The target was a bacterial protein containing a peptidase M23 domain. Its site combined a stretch of loops, rich in aromatic side chains, with a neighbouring helix that carried both nonpolar and charged groups.

Target sequence: MDGRPQYPLTRTESIACGHWDKNSQDYPYFGAPRSRNTRNHAGVDIYPAGGAGSPVKALADGVILKIAPFYTRANGEVTYGVLVDHADFVANYAELEKPEITVSAAIKQGEAIGRVSGTRQLHFELYTKGTTDWLQWYGKQPDNLLDPTDMLVKLLYPNAASPGKSDGMAAESYSKTPAN

Starting minibinder, 67 residues: MNVENLNLDSPEEFERMLKKLRSRMRRAFRRYQESGGDPEAHREFAQANVQYFQVRFRYRRYLEERQ

Backbone model:
Amino acid sequence: MDGRPQYPLTRTESIACGHWDKNSQDYPYFGAPRSRNTRNHAGVDIYPAGGAGSPVKALADGVILKIAPFYTRANGEVTYGVLVDHADFVANYAELEKPEITVSAAIKQGEAIGRVSGTRQLHFELYTKGTTDWLQWYGKQPDNLLDPTDMLVKLLYPNAASPGKSDGMAAESYSKTPAN
Amino acid sequence: MNVENLNLDSPEEFERMLKKLRSRMRRAFRRYQESGGDPEAHREFAQANVQYFQVRFRYRRYLEERQ
């Protein structure tokens, strides 16, 4: 282990979605248009196989900076964000059910943050070191907002990042296909 | 399909394949969403996702080697 972070969704085979079509609304990729092209998607959406209620764990050691409502769904469900300072970066784990944790000084890698809400997705945002709050992306991409796609894909699909090692083992891990 | 076995030797071939895989991934995502979260549809979406990123990382390495 070269000190890399653990994959944050240990029970789920989550899928980070990259850029598909920059004119398409409501797609899960970083920068996807929202609100009639007035806002951009500030993170990526990850779809655990277990859907709603899927556990979400801290990908690295950190300090919880904020726990707050993220947005309210049309059906009235309030979803939450948990902003965590991971030393080299800051991450927002969002679209969660109300977390049972409280704001605290420390959280360990693999420790529970919360569970995916009724949206059936984890909305994950990545920020530069020193960020103290999440934001909404209107107009120009904020300087402290980062595209989390490559980091998450490498954690979720390690064999996809290493083409010389892509074999049935990697596909089996990602697809939940029987052990072949 | 095992995308590592594809013979991709030019930017044009990579870009054409990535466009095809992106369309396939997008269609799989829509089927998953329309299904309300069906596990089989999720597996199809996950497989399409892996295939897309395998070729995307190959293309990035191809471009870096031409620097």
């Amino acid at each position: 282990m070269d000190g890399r972070p653990q994959y944050p969704l240990t029970r789920t085979e989550s899928i980070a979605c990259g850029h598909w079509d920059k004119n398409s609304q409501d797609y899960p990729y970083f920068g996807a248009p929202r609100s009639r092209n007035t806002r951009n998607h500030a993170g990526v959406d990850i779809y655990p196989a277990g859907g709603a209620g899927s556990p979400v764990k801290a990908l690295a050691d950190g300090v919880i900076l904020k726990i707050a409502p993220f947005y309210t769904r049309a059906n009235g469900e309030v979803t939450y964000g948990v902003l965590v300072d991971h030393a080299d970066f800051v991450a927002n784990y969002a679209e969660l059910e109300k977390p049972e944790i409280t704001v605290s000084a420390a959280i360990k890698q693999g420790e529970a943050i919360g569970r995916v809400s009724g949206t059936r997705q984890l909305h994950f945002e990545l920020y530069t070191k020193g960020t103290t709050d999440w934001l909404q992306w209107y107009g120009k991409q904020p300087d402290n907002l980062l595209d989390p796609t490559d980091m998450l894909v490498k954690l979720l699909y390690p064999n996809a990042a290493s083409p010389g090692k892509s074999d049935g083992m990697a596909a089996e891990s990602y697809s939940k296909t029987p052990a072949n | 399909m095992n995308v590592e076995n594809l013979n991709l030797d030019s930017p044009e071939e990579f870009e054409r394949m990535l466009k095809k895989l992106r369309s396939r991934m997008r269609r799989a995502f829509r089927r998953y969403q329309e299904s309300g979260g069906d596990p089989e549809a999720h597996r199809e979406f996950a497989q399409a996702n892996v295939q897309y990123f395998q070729v995307r990382f190959r293309y990035r390495r191809y471009l870096e080697e031409r620097q």

The binder began with two helices against this site. Its first helix faced the target's Trp20, Tyr27 and Tyr47, while its second ran from the target's Tyr47 and Ile15 to the segment between Thr149 and Pro163. Every structure and outcome here was a computed prediction, not a laboratory measurement. Each variant was made from the best design so far, called the reference, and compared with it.

## Variant 1

The changes were leucine in place of Arg43 and tyrosine in place of Phe53. Relative to the reference, predicted affinity was sharply lowered. On the binder's second helix, Arg43 had only grazed the target, whereas Phe53 had rested on target Thr149 and Val153. The variant could not be placed reliably. An added hydroxyl may have suited that largely nonpolar patch poorly, but neither change was tested alone.

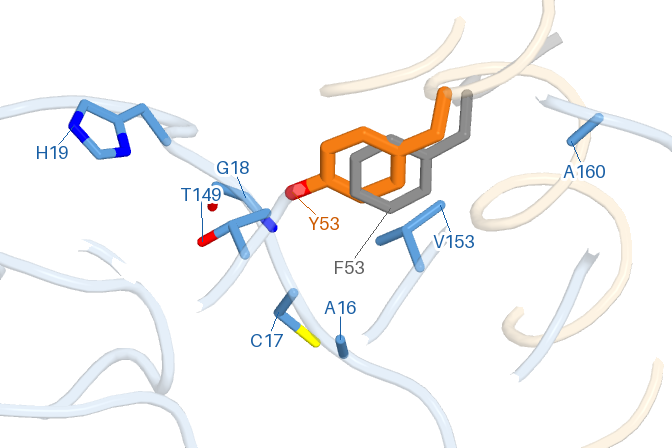
Tyrosine in place of Phe53, laid onto the earlier pose near target Thr149 and Val153, with the old side chain gray, the new one orange and target residues blue. Throughout, dashed lines are the polar contacts of just the one model drawn; the text counts only contacts that most of the models share.

## Variant 2

Relative to the reference, glycine in place of Arg22 made a roughly equivalent binder in the prediction. This first-helix arginine had lain against target Trp20 and hydrogen-bonded to the backbone of target His19. Glycine kept neither contact. The binder shifted, gaining contacts with target Ala16 and Cys17 and losing others, including its Arg56 salt bridge. Arg22 appeared dispensable.

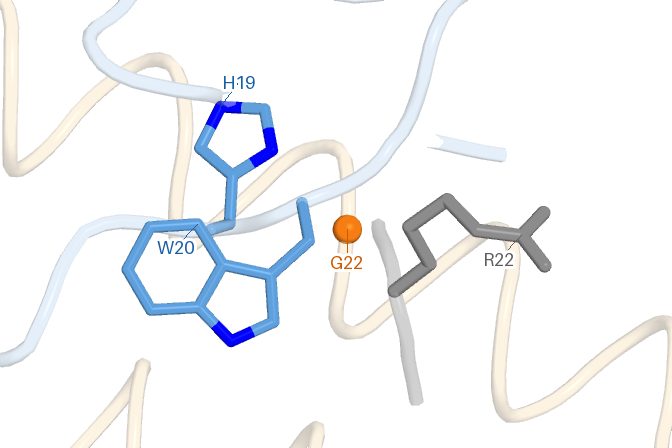
Glycine in place of Arg22, beside target His19 and Trp20.

## Variant 3

With aspartate in place of His42, predicted binding went down steeply. From the second helix, the histidine had nestled among target Ile15, Tyr47, Pro48 and Ala49 and hydrogen-bonded to the Tyr47 backbone. With aspartate, no dependable arrangement of the complex emerged. A short, charged side chain probably could not replace the ring and would be costly to shield from water there.

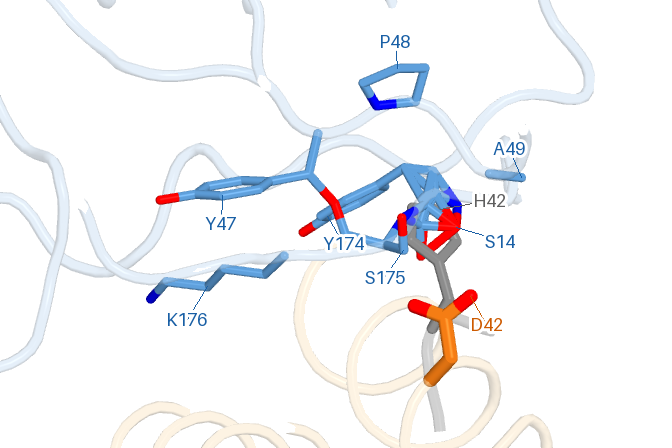
Aspartate in place of His42, with target Tyr47, Pro48 and Ala49.

## Variant 4

Swapped into the reference, aspartate in place of Asn49 did not appreciably alter predicted binding. This second-helix position traded its contact with target Ile15 for Ala16 and Cys17, and formed hydrogen bonds to the target's Cys17 backbone and Tyr157. The binder also moved, and its Arg56 lost a salt bridge to target Asp150. Gains and losses may have cancelled.

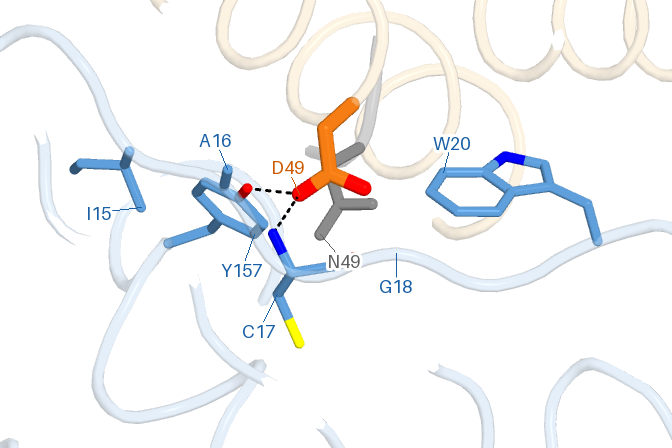
Aspartate in place of Asn49, among target Ile15, Ala16, Cys17 and Tyr157.

## Variant 5

The pairing of proline in place of Tyr32 and glutamine in place of Arg56 was predicted to underperform the reference by a wide margin. Binder Tyr32 had leaned on target Tyr47, and binder Arg56 had paired with target Asp150. The variant had no trustworthy placement. Proline, which lacks the backbone hydrogen that a helix relies on, was the likelier cause, since earlier variants had tolerated losing the salt bridge. The two changes were not separated, however.

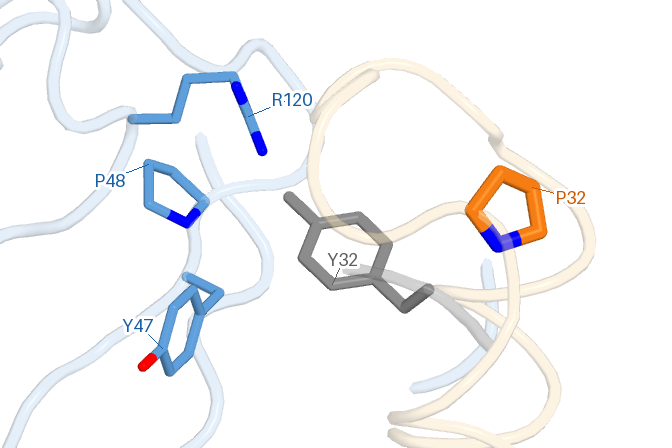
Proline in place of Tyr32, laid onto the earlier pose near target Tyr47, Pro48 and Arg120.

## Variant 6

Following the introduction of glutamine in place of Ala46, the binder was predicted to bind more tightly. The alanine, on the second helix, had sat against target Ile15, while glutamine only brushed target Ser14. The binder shifted, bringing its Arg22 and Tyr52 against target His19. Glutamine's own contacts explained little, so the longer side chain may have helped by reseating the binder. This variant became the reference.

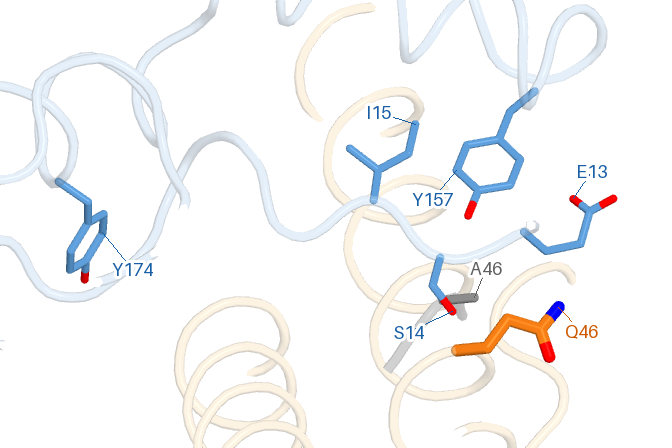
Glutamine in place of Ala46, near target Ser14, Ile15 and Tyr157.

## Variant 7

Next came histidine in place of Asn49 and methionine in place of Val50. Relative to the reference, predicted affinity was raised. Binder His49 kept the hydrogen bond to target Tyr157 that asparagine had made in the reference, settled against target Ala16, Cys17 and Tyr157, and bonded to the Cys17 backbone. Binder Met50 stayed against that tyrosine and added a hydrogen bond to it through its own backbone. The larger side chains plausibly filled this space better, though neither could be credited alone. Both were carried forward.

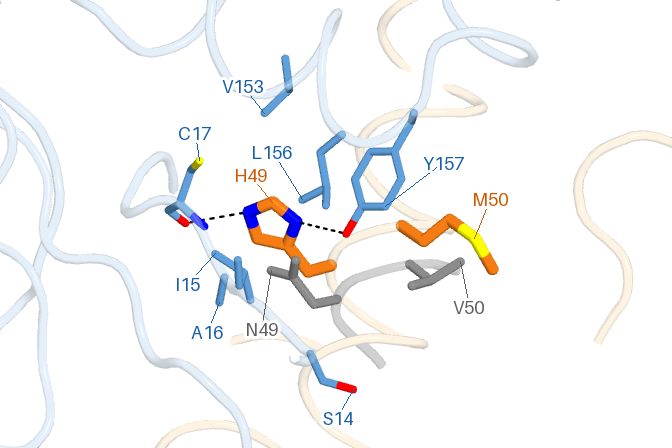
Histidine in place of Asn49 and methionine in place of Val50, with target Ala16, Cys17 and Tyr157.

## Variant 8

Relative to the reference, glutamine in place of Met25 and methionine in place of His49 made a poorer binder in the prediction. On the first helix, position 25 left target Trp20 for a hydrogen bond with target Tyr29. Binder Met49 lay against target Ile15 and made none of histidine's hydrogen bonds. The pose moved, and binder Met50 lost its backbone bond to target Tyr157. The loss of a polar ring at 49 was a plausible cause, although the other change may have contributed.

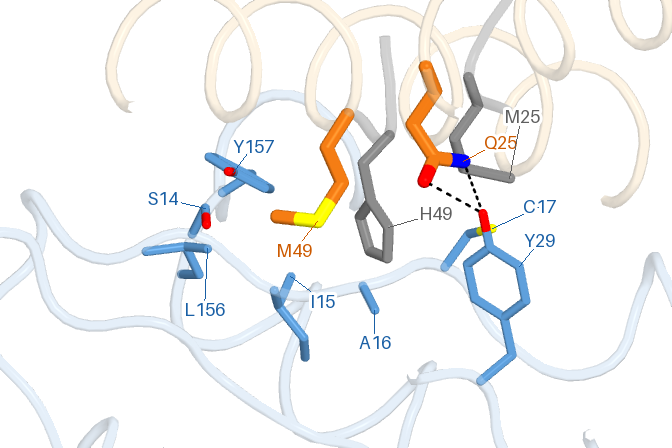
Methionine in place of His49 and glutamine in place of Met25, with target Ile15, Cys17, Tyr29 and Tyr157.

## Variant 9

With methionine in place of Gln46, predicted binding stayed about level. In the reference, glutamine had come to rest on target Ile15; methionine only skimmed target Ser14, Ile15, Leu156 and Tyr157. This suggested that the advantage over alanine owed more to length than to the amide group. Glutamine was retained.

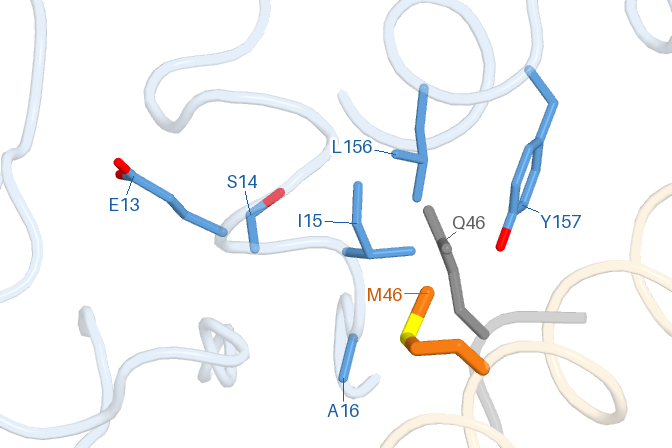
Methionine in place of Gln46, near target Ser14, Ile15, Leu156 and Tyr157.

## Variant 10

Swapped into the reference, tryptophan in place of Phe53 boosted predicted binding. The new ring preserved contacts with target Thr149, Val153 and Tyr157 and met target Gly18 instead of His19. Glycine leaves its backbone exposed, and the broad indole probably covered the surface between that loop and the target helix more fully. Tyrosine, tried here earlier alongside another change, had offered a polar tip without a larger ring. Trp53 joined the reference.

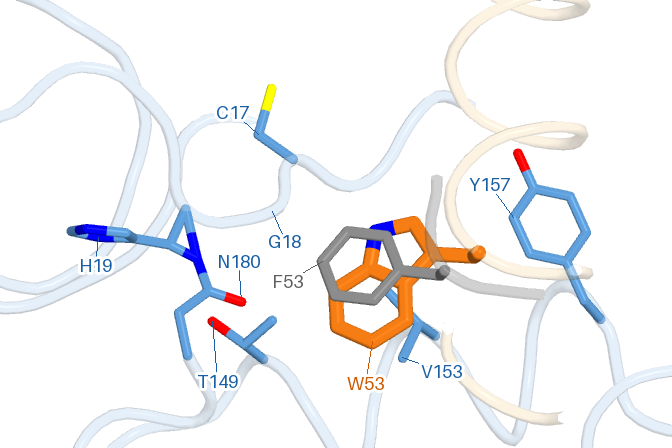
Tryptophan in place of Phe53, among target Gly18, His19, Thr149, Val153 and Tyr157.

## Variant 11

The variant with alanine in place of Asn5 roughly matched the reference in predicted binding. This position lay in a loop near the binder's amino terminus, where neither side chain engaged the target consistently. The change was not kept.

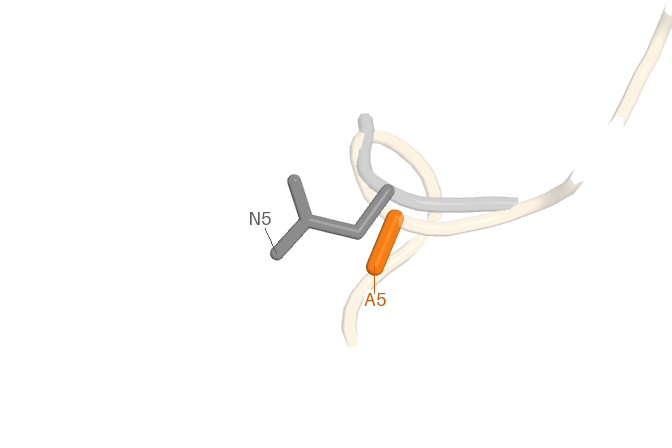
Alanine in place of Asn5, with no target residue near enough to draw.

## Variant 12

Following the introduction of alanine in place of both Arg16 and Glu65, the binder was expected to bind about as tightly as the reference. The positions, one on each helix, had no lasting contact with the target before or after. Binder Arg26 slipped off target Tyr27 at no evident cost. The reference stood.

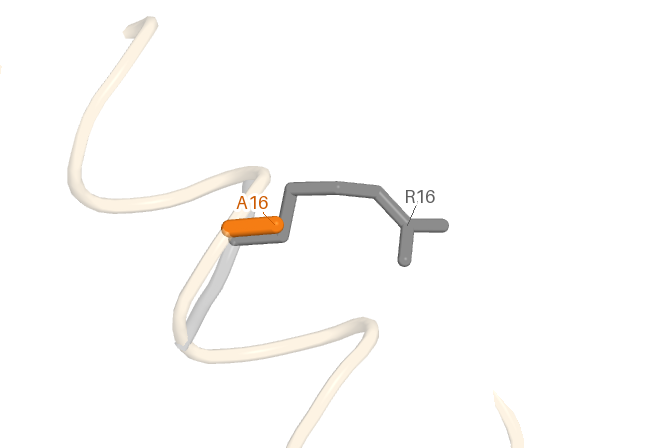
Alanine in place of Arg16, with no target residue within drawing range.

## Variant 13

The change here was asparagine in place of Asp9. Predicted affinity was neither clearly raised nor lowered. Neither residue at this binder loop position held on to the target, so removing the charge presumably disturbed little. Aspartate stayed.

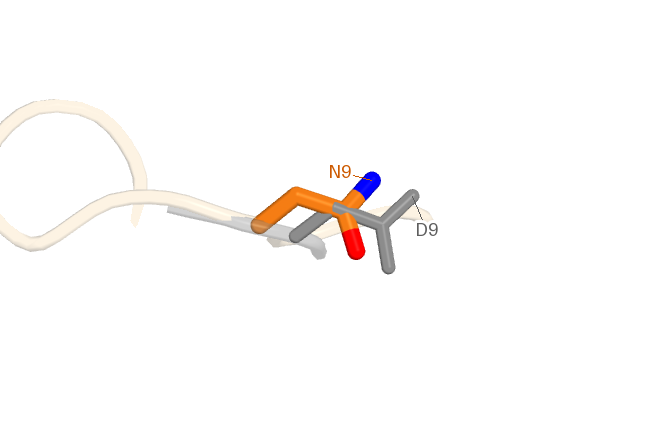
Asparagine in place of Asp9, with no target residue close enough to show.

## Variant 14

Relative to the reference, aspartate in place of Gly37 and asparagine in place of Tyr52 gave about the same predicted binding. From the loop between the binder's helices, Asp37 formed a salt bridge with target Arg120. On the second helix, position 52 gave up a faint contact with target His19. A salt bridge may earn little where water competes for both charges, or the changes may have offset each other. Neither was adopted.

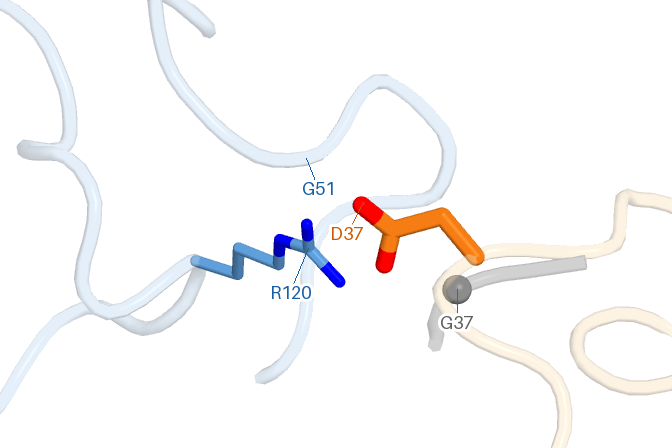
Aspartate in place of Gly37, near target Gly51 and Arg120.

## Variant 15

With valine in place of Met25, predicted binding stayed essentially where it was. The shorter side chain no longer reached target Trp20. Nearby, binder Arg26 and Arg30 lost contacts with target Tyr27, while the first helix picked up others with target Asp21 and Asp26. This part of the interface seemed able to exchange partners. Methionine remained.

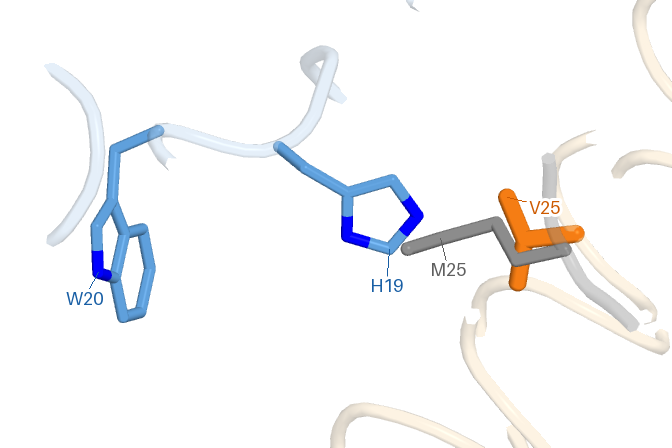
Valine in place of Met25, beside target His19 and Trp20.

## Variant 16

Swapped into the reference, asparagine in place of Arg66 did not noticeably alter predicted binding. At the end of the second helix, neither residue met the target steadily. A hydrogen bond appeared between binder Gln46 and target Tyr157 without evident benefit, and the change was dropped.

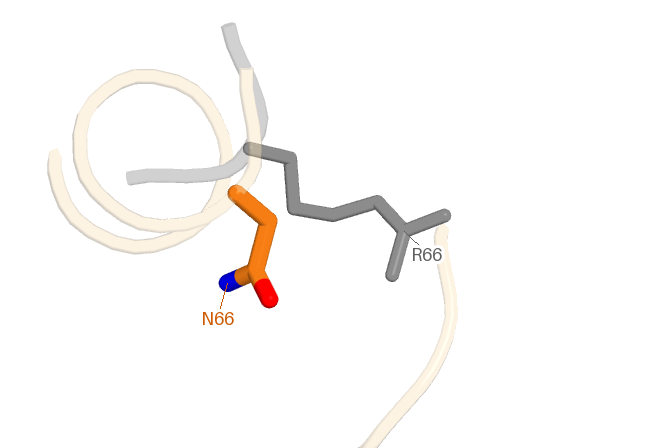
Asparagine in place of Arg66, with no target residue near enough to appear.

## Variant 17

The pairing of glutamate in place of Met50 and tyrosine in place of Phe57 underperformed the reference in predicted binding. Binder Glu50 preserved methionine's contacts with target Tyr157. Binder Tyr57 still lay on target Val153, Lys154, Ala160 and Ala161, and added a hydrogen bond to target Asp150. The contacts therefore did not explain the decline. Either new polar group may have cost more to strip of water than it returned, and neither was kept.

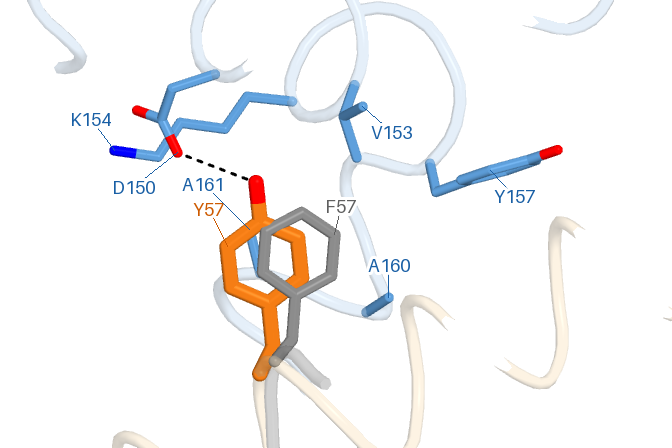
Tyrosine in place of Phe57, with target Asp150, Val153, Lys154, Ala160 and Ala161.

## The best design

The best design carried glutamine in place of Ala46, histidine in place of Asn49, methionine in place of Val50 and tryptophan in place of Phe53. It was predicted to bind far better than the starting design, with a confidently modelled interface.

Final sequence: MNVENLNLDSPEEFERMLKKLRSRMRRAFRRYQESGGDPEAHREFQQAHMQYWQVRFRYRRYLEERQ

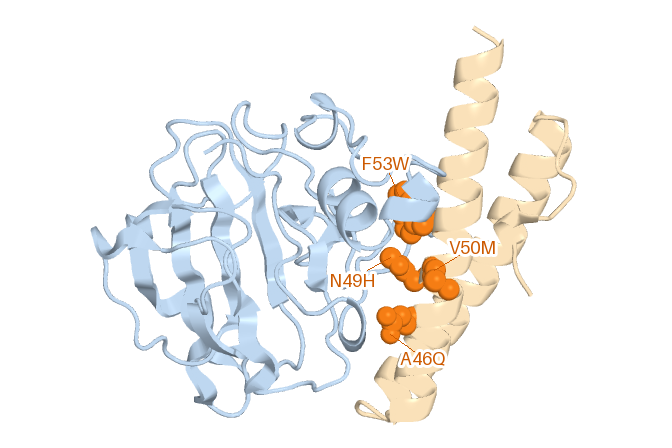
The final complex, with the target pale blue, the binder pale orange and side chains that differ from the start as orange spheres.

## What the target wanted

The predictions favored a well-filled face along the binder's second helix. His42 appeared to anchor it beside target Tyr47. Position 46 did better with a long side chain, glutamine or methionine, and in the final complex glutamine bonded to the backbone of target Arg11 and Ser14. Histidine at 49 and methionine at 50 were favored as a pair around target Cys17 and Tyr157, and a large aromatic ring was favored at 53, over target Thr149 and Val153. Binder Phe29 and Phe45 covered target Trp20 and Tyr47 but were never varied.

The clearest thing to avoid was aspartate at binder position 42. Paired changes also cautioned, less directly, against proline at 32, tyrosine at 53 or 57, glutamate at 50 and methionine at 49. Changes away from the interface made little difference, and an added hydrogen bond or salt bridge did not reliably help. The predicted gains came with larger side chains at positions that already faced the target.